Fitting a nanobody to an SMI1/KNR4 domain protein

The target is an SMI1/KNR4 domain protein from Propionibacterium acidifaciens, possibly one domain of a longer chain. Its binding site spans helix, strand and loop, mixing aromatic and acidic side chains.

The target's sequence: MEWLNELVKIVPPSNAHNISNGSTQDDSGEFPESYTTLVNTYGPGYFDDFLYLLSLNNENKYLDARFQTRAQRDALHTVNASGERLPDRIESIDDLLVWAMTDNGDVCYWMPSGTGGCVVIMDSRAPEWCFYDMGVTEFMYRLLRKDIIVPIFPPDFPSTIHTFSRL

The starting nanobody, 118 residues long: QVQLVETGGGLVQAGGSLRLSCATSGFIRMILVVGWYRQAPGKERELVASIINNLNINYADSVKGRFTISRDNAKNTISLEMNSLKPDDTAVYYCNIIVLNDPNKENWGQGTQVTVSS

In silico complex, binder last:
């Protein structure tokens, strides 16, 4: 909640006139609270015209976090089976959850660990991997503030003035 | 509006190879899915290969090991490399994308004919 309040101050959610497809409820309880509070506040959409926050139960399955989670797990299993090694920090592919993607096709995962977890960013083309030991909403706030750097992301993201656009 | 143009089709003998290319243009935000489909005379259009979000690659069983789908994001092209072609591969091949700025509309090209002679 603390990080969400700070995030809203620098990038307000869109007006209510924008239509959000589907429900943001996490009936399975798999997703962390730091994600569900974020998507319940903002809905699906773009941060700074680049990073797309996925929603649950989206009418477009390709923008649905559960669908993307299954698709990315399948892809990682195939890559691992072909002999390409994943980073040692990835303990189980089947524990990864996808919560966002970028216009470049980067994938933003949540990786649970004990009572917490971390944000994992993957450049799906390389792939390259970055790990951030924080919740999703903290990650978003610190990313937009440039308190953390994701080398995978282009140098013009985040922008100087922050926006959120629902689609 | 998103536009797709397929090239690279033609007549080839069994065992030969072709490389199909699909150029994409128009206002495109995020390509969620790229794919190749084919339709033989008297048959329904079937999936040949797809890429979901750059990494999840799928092939029809009939083409696994022979066909390779790839995407060049810098050139906005989608390719299908077809090797060890069989007469059963004879069809019109269509590329297809699903994009964020028009997520409910599948985008199809006009198709390119591939004919494999025995």
């Amino acid at each position: 909640m603390e990080w969400l309040n700070e995030l809203v101050k620098i990038v307000p959610p869109s007006n209510a006139h924008n239509i959000s497809n589907g429900s943001t409820q996490d009936d399975s309880g798999e997703f962390p609270e730091s994600y569900t509070t974020l998507v319940n506040t903002y809905g699906p959409g773009y941060f700074d015209d680049f990073l797309y926050l996925l929603s649950l139960n989206n009418e477009n399955k390709y923008l649905d976090a559960r669908f993307q989670t299954r698709a990315q797990r399948d892809a990682l299993h195939t890559v691992n089976a072909s002999g390409e090694r994943l980073p040692d920090r990835i303990e189980s592919i089947d524990d990864l959850l996808v919560w966002a993607m970028t216009d470049n096709g980067d994938v933003c995962y949540w990786m649970p660990s004990g009572t917490g977890g971390c944000v994992v960013i993957m450049d799906s083309r390389a792939p390259e991997w970055c790990f951030y030991d924080m919740g999703v909403t903290e990650f978003m706030y610190r990313l937009l503030r440039k308190d953390i750097i994701v080398p995978i992301f282009p140098p013009d993201f985040p922008s100087t003035i922050h926006t959120f656009s629902r689609l | 509006q998103v536009q797709l143009v397929e090239t690279g089709g033609g007549l080839v003998q069994a065992g030969g190879s072709l490389r199909l290319s699909c150029a994409t243009s128009g206002f495109i935000r995020m390509i969620l899915v790229v794919g190749w489909y084919r339709q033989a005379p008297g048959k329904e259009r079937e999936l040949v290969a797809s890429i979901i979000n750059n990494l999840n690659i799928n092939y029809a069983d009939s083409v696994k090991g022979r066909f390779t789908i790839s995407r060049d994001n810098a050139k906005n092209t989608i390719s299908l490399e077809m090797n060890s072609l069989k007469p059963d591969d004879t069809a019109v091949y269509y590329c297809n994308i699903i994009v964020l700025n028009d997520p409910n509309k599948e985008n199809w090209g006009q198709g390119t004919q591939v004919t494999v002679s025995s």

Numbering runs sequentially along each chain, not by an antibody scheme. Nothing here is measured: every structure and outcome is a computer prediction.

At the start, the binder's CDR1 loop reaches the target's aspartates and tyrosines, CDR2 lies against a helix, and CDR3 meets tyrosines and leucines. Each candidate makes several changes to the binder and is compared with the baseline, the best design so far.

Would you keep methionine 30 to phenylalanine, leucine 55 to phenylalanine and leucine 100 to valine? Drop them; predicted binding suffers. In the baseline, Met30 lies against the target's Tyr46, Tyr52, Met101 and Thr102, Leu55 meets its Met122, and Leu100 shares those tyrosines. Rigid rings and a shorter valine may fit poorly, but no reliable pose emerges to check.

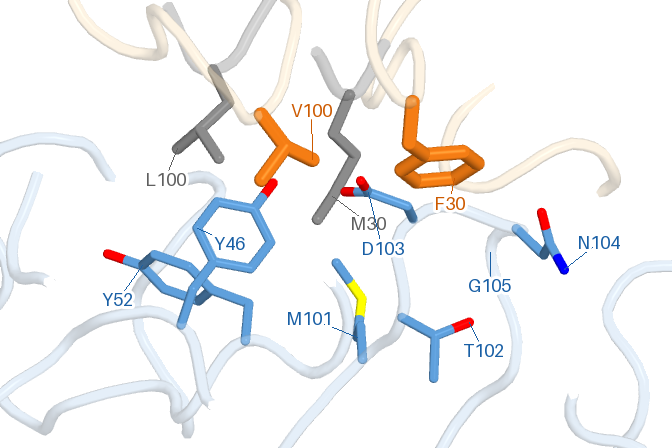
Methionine 30 to phenylalanine and leucine 100 to valine near target Tyr46 and Tyr52, with old side chains gray, new ones orange and target residues blue. The close-ups each come from a single predicted structure, whose polar contacts are dashed; the text counts only contacts that most of the models share.

How do leucine 32 to tyrosine, asparagine 54 to arginine and isoleucine 98 to tryptophan alter recognition? Predicted recognition worsens sharply. Leu32 and Ile98 both rest on the target's Tyr62, while Asn54 only grazes the surface. All three replacements are larger, so crowding is plausible, though the complex is too uncertain to show it.

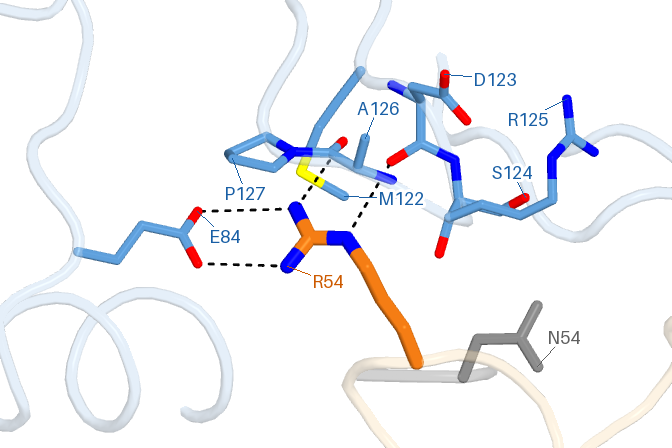
Asparagine 54 to arginine near target Asp123, Ser124 and Arg125.

With leucine 55 to valine, asparagine 56 to aspartate and isoleucine 98 to alanine, is binding tightened or loosened? Much loosened, by the look of the model, which cannot place the binder. Asn56 hydrogen-bonds to the backbone of the target's Ala71, and aspartate lacks its side-chain donor. The other changes trim side chains touching the target's Met122 and Tyr62.

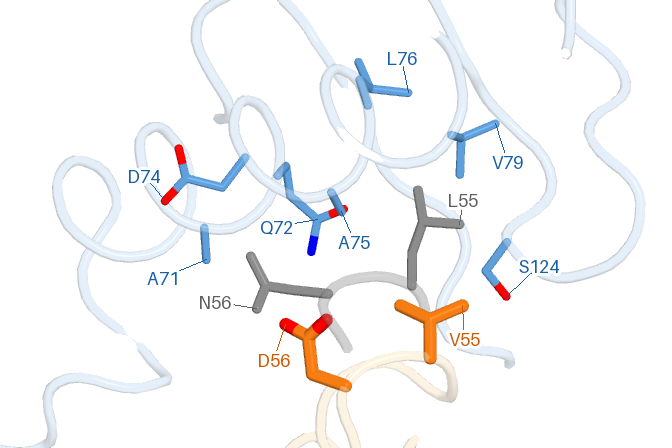
Leucine 55 to valine and asparagine 56 to aspartate near target Ala71 and Ala75.

Would you keep phenylalanine 27 to tyrosine with leucine 55 to valine? Drop the pair; computed binding suffers, and the pose becomes doubtful. Phe27 in CDR1 has no lasting contact to lose. Shortening Leu55 might weaken its packing on the target's Met122, but neither change is tested alone.

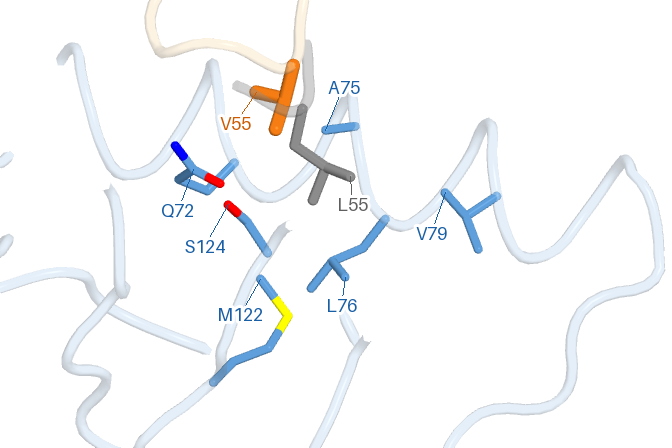
Leucine 55 to valine near target Ala75 and Met122.

How does recognition respond to leucine 32 to glycine, asparagine 53 to serine and leucine 55 to phenylalanine? It is predicted to worsen greatly, with no dependable pose. Glycine removes the side chain resting on the target's Tyr62 and Leu63, and may slacken CDR1. The other changes reshape CDR2 where it meets the target's Met101 and Met122.

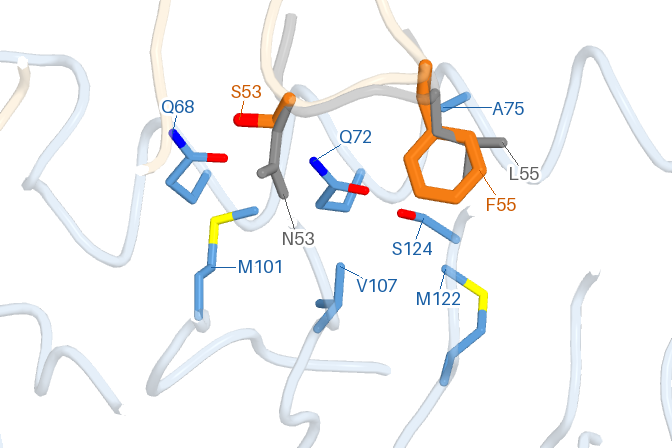
Leucine 55 to phenylalanine and asparagine 53 to serine near target Met101 and Met122.

Do phenylalanine 27 to tyrosine, isoleucine 52 to phenylalanine and asparagine 101 to methionine tighten or loosen binding? They tighten it in the model, and this candidate becomes the baseline. Tyr27, with its added hydroxyl, hydrogen-bonds to the target's Asp103. Position 52 trades the target's Phe67 for its Tyr62. In CDR3, an idle asparagine gives way to a methionine that nestles against the target's Tyr52, Leu63 and Leu167, a good match for a nonpolar chain.

The whole pose shifts, too. The binder's Asn53 gains a hydrogen bond to the target's Gln68, and the backbones of Met30 and Leu100 bond to the target's Asp103 and Asn60, while some CDR1 packing is lost. No single change can claim the gain.

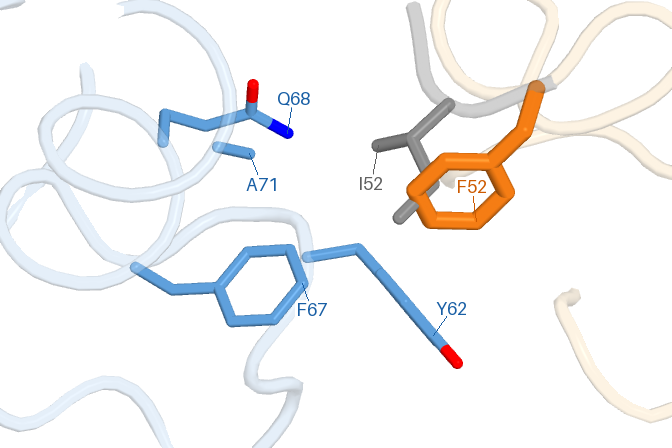
Isoleucine 52 to phenylalanine near target Tyr62 and Phe67.

Keep or drop arginine 29 to tryptophan, leucine 32 to isoleucine and methionine 101 to phenylalanine? Drop them; predicted binding suffers badly, and no convincing pose remains. Arg29 forms salt bridges with the target's Asp49 and Asp103, which neutral tryptophan cannot. The other changes put stiffer shapes against the target's Tyr62 and Leu63.

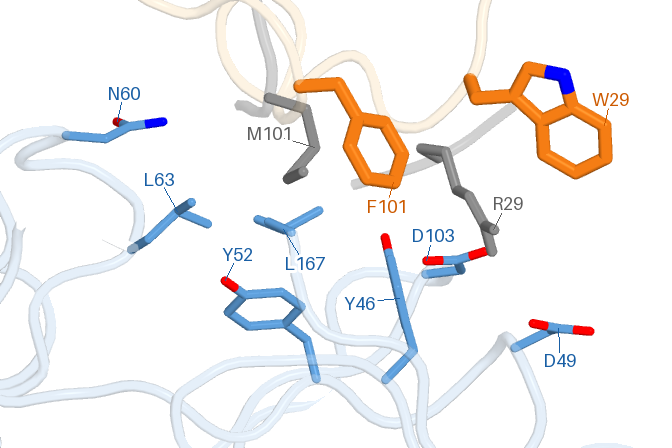
Methionine 101 to phenylalanine and arginine 29 to tryptophan near target Asp49, Tyr52 and Asp103.

What do arginine 29 to leucine and leucine 100 to tyrosine do to recognition? Modelled recognition is far worse. Leu29 merely brushes the target's Tyr46 and Asp103, both salt bridges vanish, and the binder's Tyr27 lets go of Asp103. Tyr100 adds packing on the target's Leu63 and Met101, so the lost charge is the likelier cause.

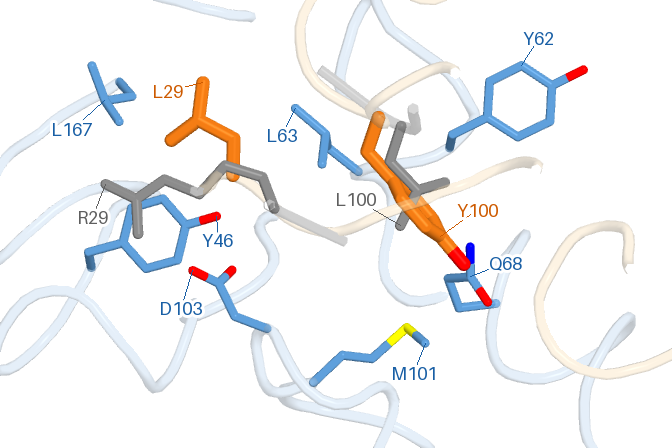
Leucine 100 to tyrosine and arginine 29 to leucine near target Tyr46, Leu63 and Asp103.

Is binding tighter or looser with tyrosine 27 to glutamate and arginine 29 to lysine? Much looser, the prediction suggests, and the binder's placement is unclear. Glutamate puts a negative charge where Tyr27 bonds to the target's Asp103. Lysine stays positive but lacks arginine's broad, forked tip, which may be needed to span two aspartates.

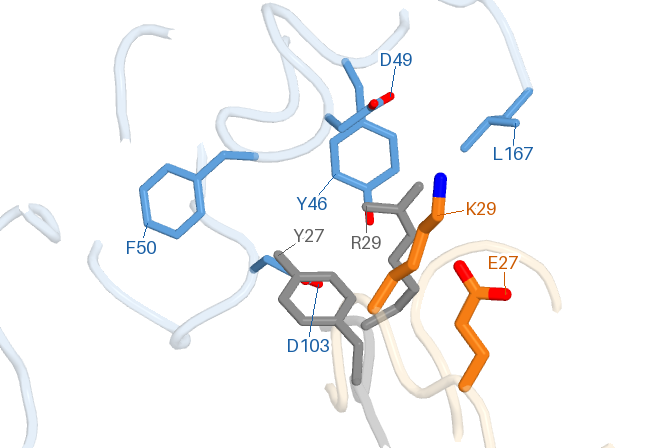
Arginine 29 to lysine and tyrosine 27 to glutamate near target Asp49 and Asp103.

Would you keep methionine 30 to arginine and leucine 100 to threonine? Drop them; expected binding falls steeply, leaving no trustworthy pose. Met30 sits against the target's Tyr52, Met101 and Thr102, probably an awkward place to bury a charge. Threonine also offers less nonpolar surface than Leu100 to the target's Tyr62.

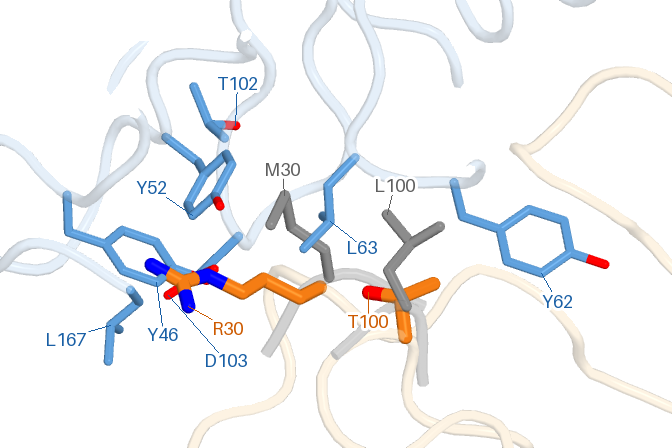
Methionine 30 to arginine and leucine 100 to threonine, laid onto the baseline's pose, near target Tyr52 and Tyr62.

How do asparagine 56 to glutamine and proline 103 to arginine affect recognition? It worsens greatly in the prediction, which settles on no clear pose. Asn56 now only skims the target's Ala75, whereas Pro103 lies against its Tyr62. Losing proline's ring could cost both that packing and CDR3's rigidity.

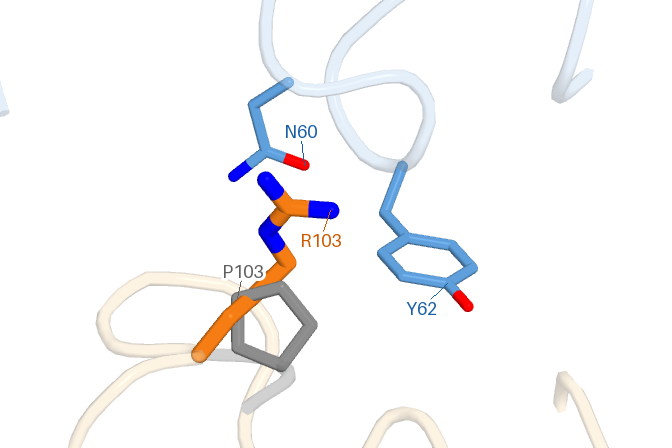
Proline 103 to arginine near target Asn60 and Tyr62.

With isoleucine 28 to valine and leucine 100 to asparagine, does binding tighten or loosen? It loosens, going by the model. Position 28 gives up a faint touch on the target's Asp103, while Asn100 keeps leucine's contacts with the target's Asn60 and Tyr62. Some packing appears elsewhere, but the binder's Met30 loses the target's Met101 and its backbone bond to Asp103, so the cost may be indirect.

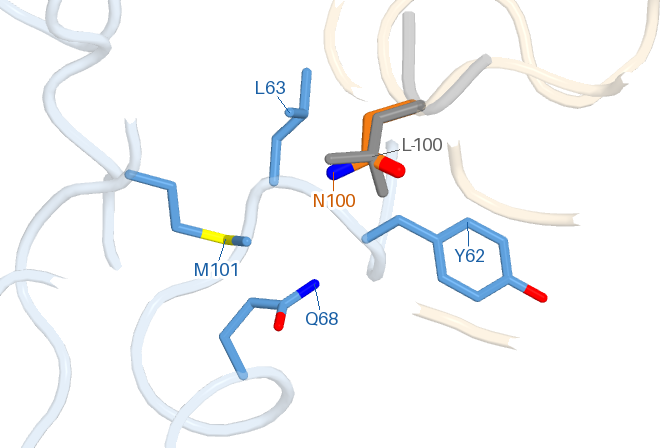
Leucine 100 to asparagine near target Tyr62 and Leu63.

Would you keep tyrosine 27 to phenylalanine, methionine 30 to isoleucine and asparagine 54 to glycine? Drop them; computed binding suffers heavily, and the pose is unresolved. Phenylalanine cannot hydrogen-bond to the target's Asp103, and branched isoleucine may not follow methionine's path along the target's Tyr52. Asn54 has only glancing contacts to lose.

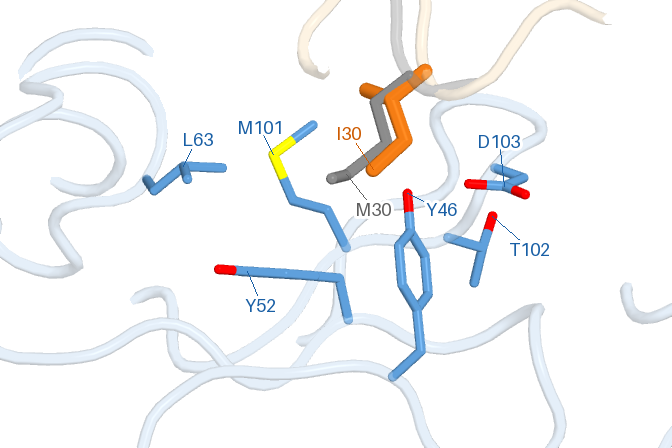
Methionine 30 to isoleucine near target Tyr52, Met101 and Thr102.

How do leucine 55 to valine and valine 99 to leucine alter recognition? Predicted recognition improves, and both join the baseline. Val55 keeps the target's Ala75 but releases its Ser124, which now hydrogen-bonds to the binder's Asn54. Position 99 makes no lasting contact either way. Valine 55 also appears in two losing candidates, so its value may depend on the shifted pose or the accompanying changes.

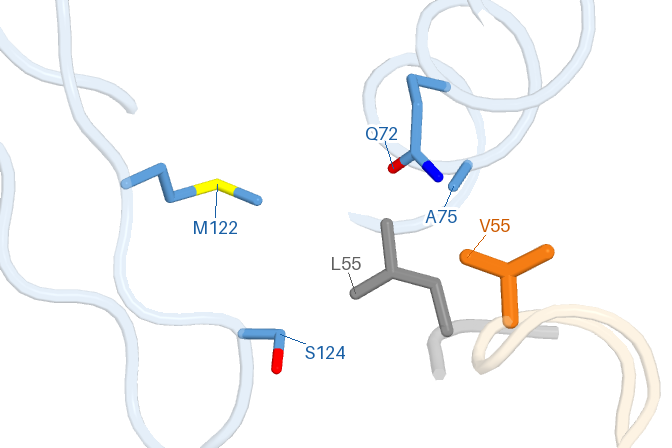
Leucine 55 to valine near target Ala75 and Ser124.

Do tyrosine 27 to proline, arginine 29 to threonine and proline 103 to serine tighten or loosen binding? They loosen it greatly in the model, with no credible pose. Neither proline nor threonine can reproduce the long polar reach of Tyr27 and Arg29 to the target's Asp49 and Asp103. Serine also removes the ring resting on the target's Asn60 and Tyr62.

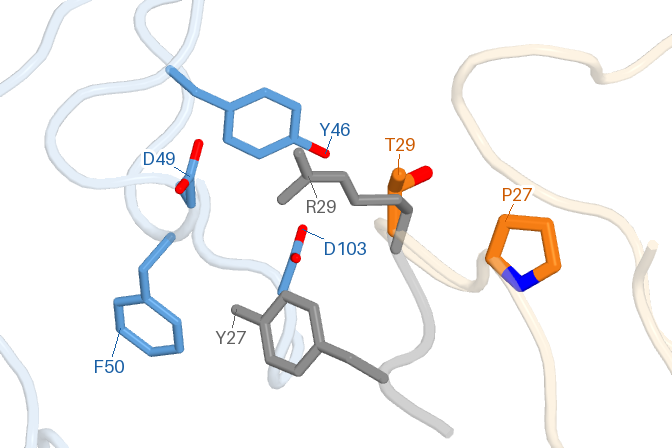
Arginine 29 to threonine and tyrosine 27 to proline near target Asp49 and Asp103.

Keep or drop asparagine 54 to glycine, leucine 100 to methionine and asparagine 104 to aspartate? Keep them; predicted binding improves, giving a new baseline. Met100 retains the backbone bond to the target's Asn60 and packing on its Leu63, and trades its Tyr62 for its Met101. A flexible chain may settle better there. Gly54 gives up the bond to the target's Ser124, and position 104 stays out of steady contact, so the contacts explain little of the gain.

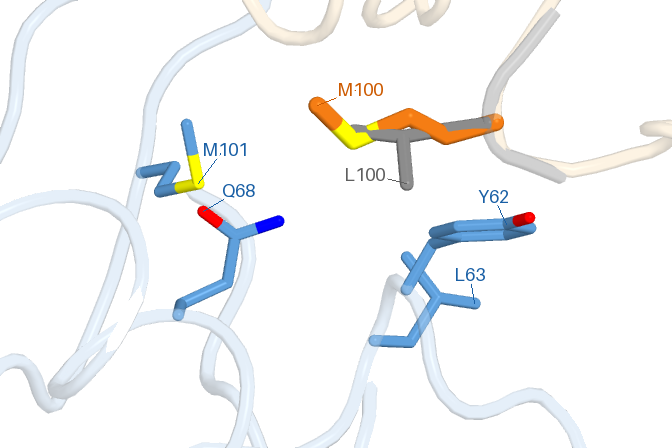
Leucine 100 to methionine near target Leu63 and Met101.

How does recognition fare with leucine 32 to proline, phenylalanine 52 to leucine and valine 55 to methionine? It is predicted to worsen sharply. Leu52 and Met55 add contacts with the target's Phe67 and Ser124, but Pro32 loses its Tyr62, and the binder's Tyr27 leaves the target's Asp103. Proline may distort CDR1, costing more than the extra packing returns.

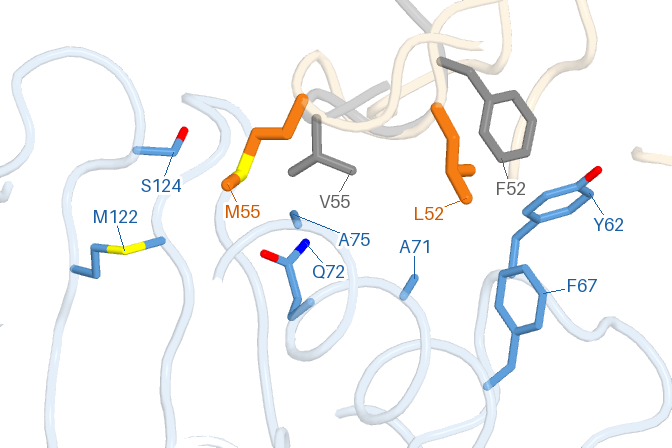
Valine 55 to methionine and phenylalanine 52 to leucine near target Tyr62, Phe67 and Ala75.

The best design overall is the baseline carrying Tyr27, Phe52, Gly54, Val55, Leu99, Met100, Met101 and Asp104. Its predicted binding is far better than the start's, with a confidently modelled interface.

Its sequence: QVQLVETGGGLVQAGGSLRLSCATSGYIRMILVVGWYRQAPGKERELVASIFNGVNINYADSVKGRFTISRDNAKNTISLEMNSLKPDDTAVYYCNIILMMDPDKENWGQGTQVTVSS

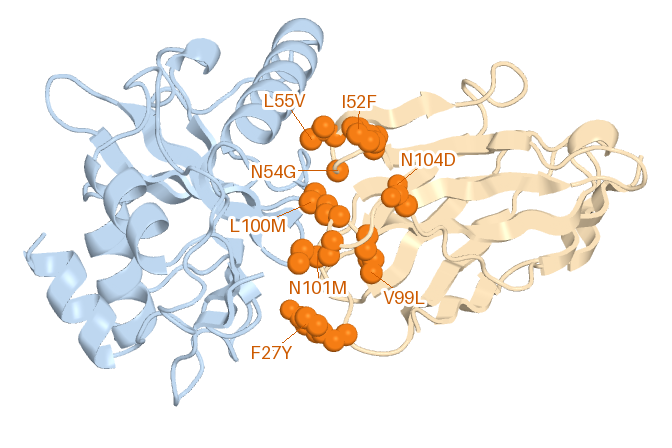
The final complex, with the target pale blue, the binder pale orange and the changed side chains as orange spheres.

So what does this target want? The predictions favor a binder that meets the target's Asp49 and Asp103 with arginine at 29, backed by a tyrosine hydroxyl at 27. They favor flexible methionines at 30, 100 and 101 over the patch around the target's Tyr52, Leu63, Met101 and Leu167. The binder's Leu32, Phe52 and Pro103 gather around the target's Tyr62, while Asn53 bonds to its Gln68 and compact Val55 rests on its Ala75.

Because changes come in groups, these preferences are inferences. Still, every candidate that replaces the binder's Arg29, Met30, Leu32 or Pro103 is predicted to bind worse, as is every one that removes Tyr27. The predictions favor leaving those alone, avoiding short polar side chains at 100, and never trading the hold on the target's aspartates for extra packing.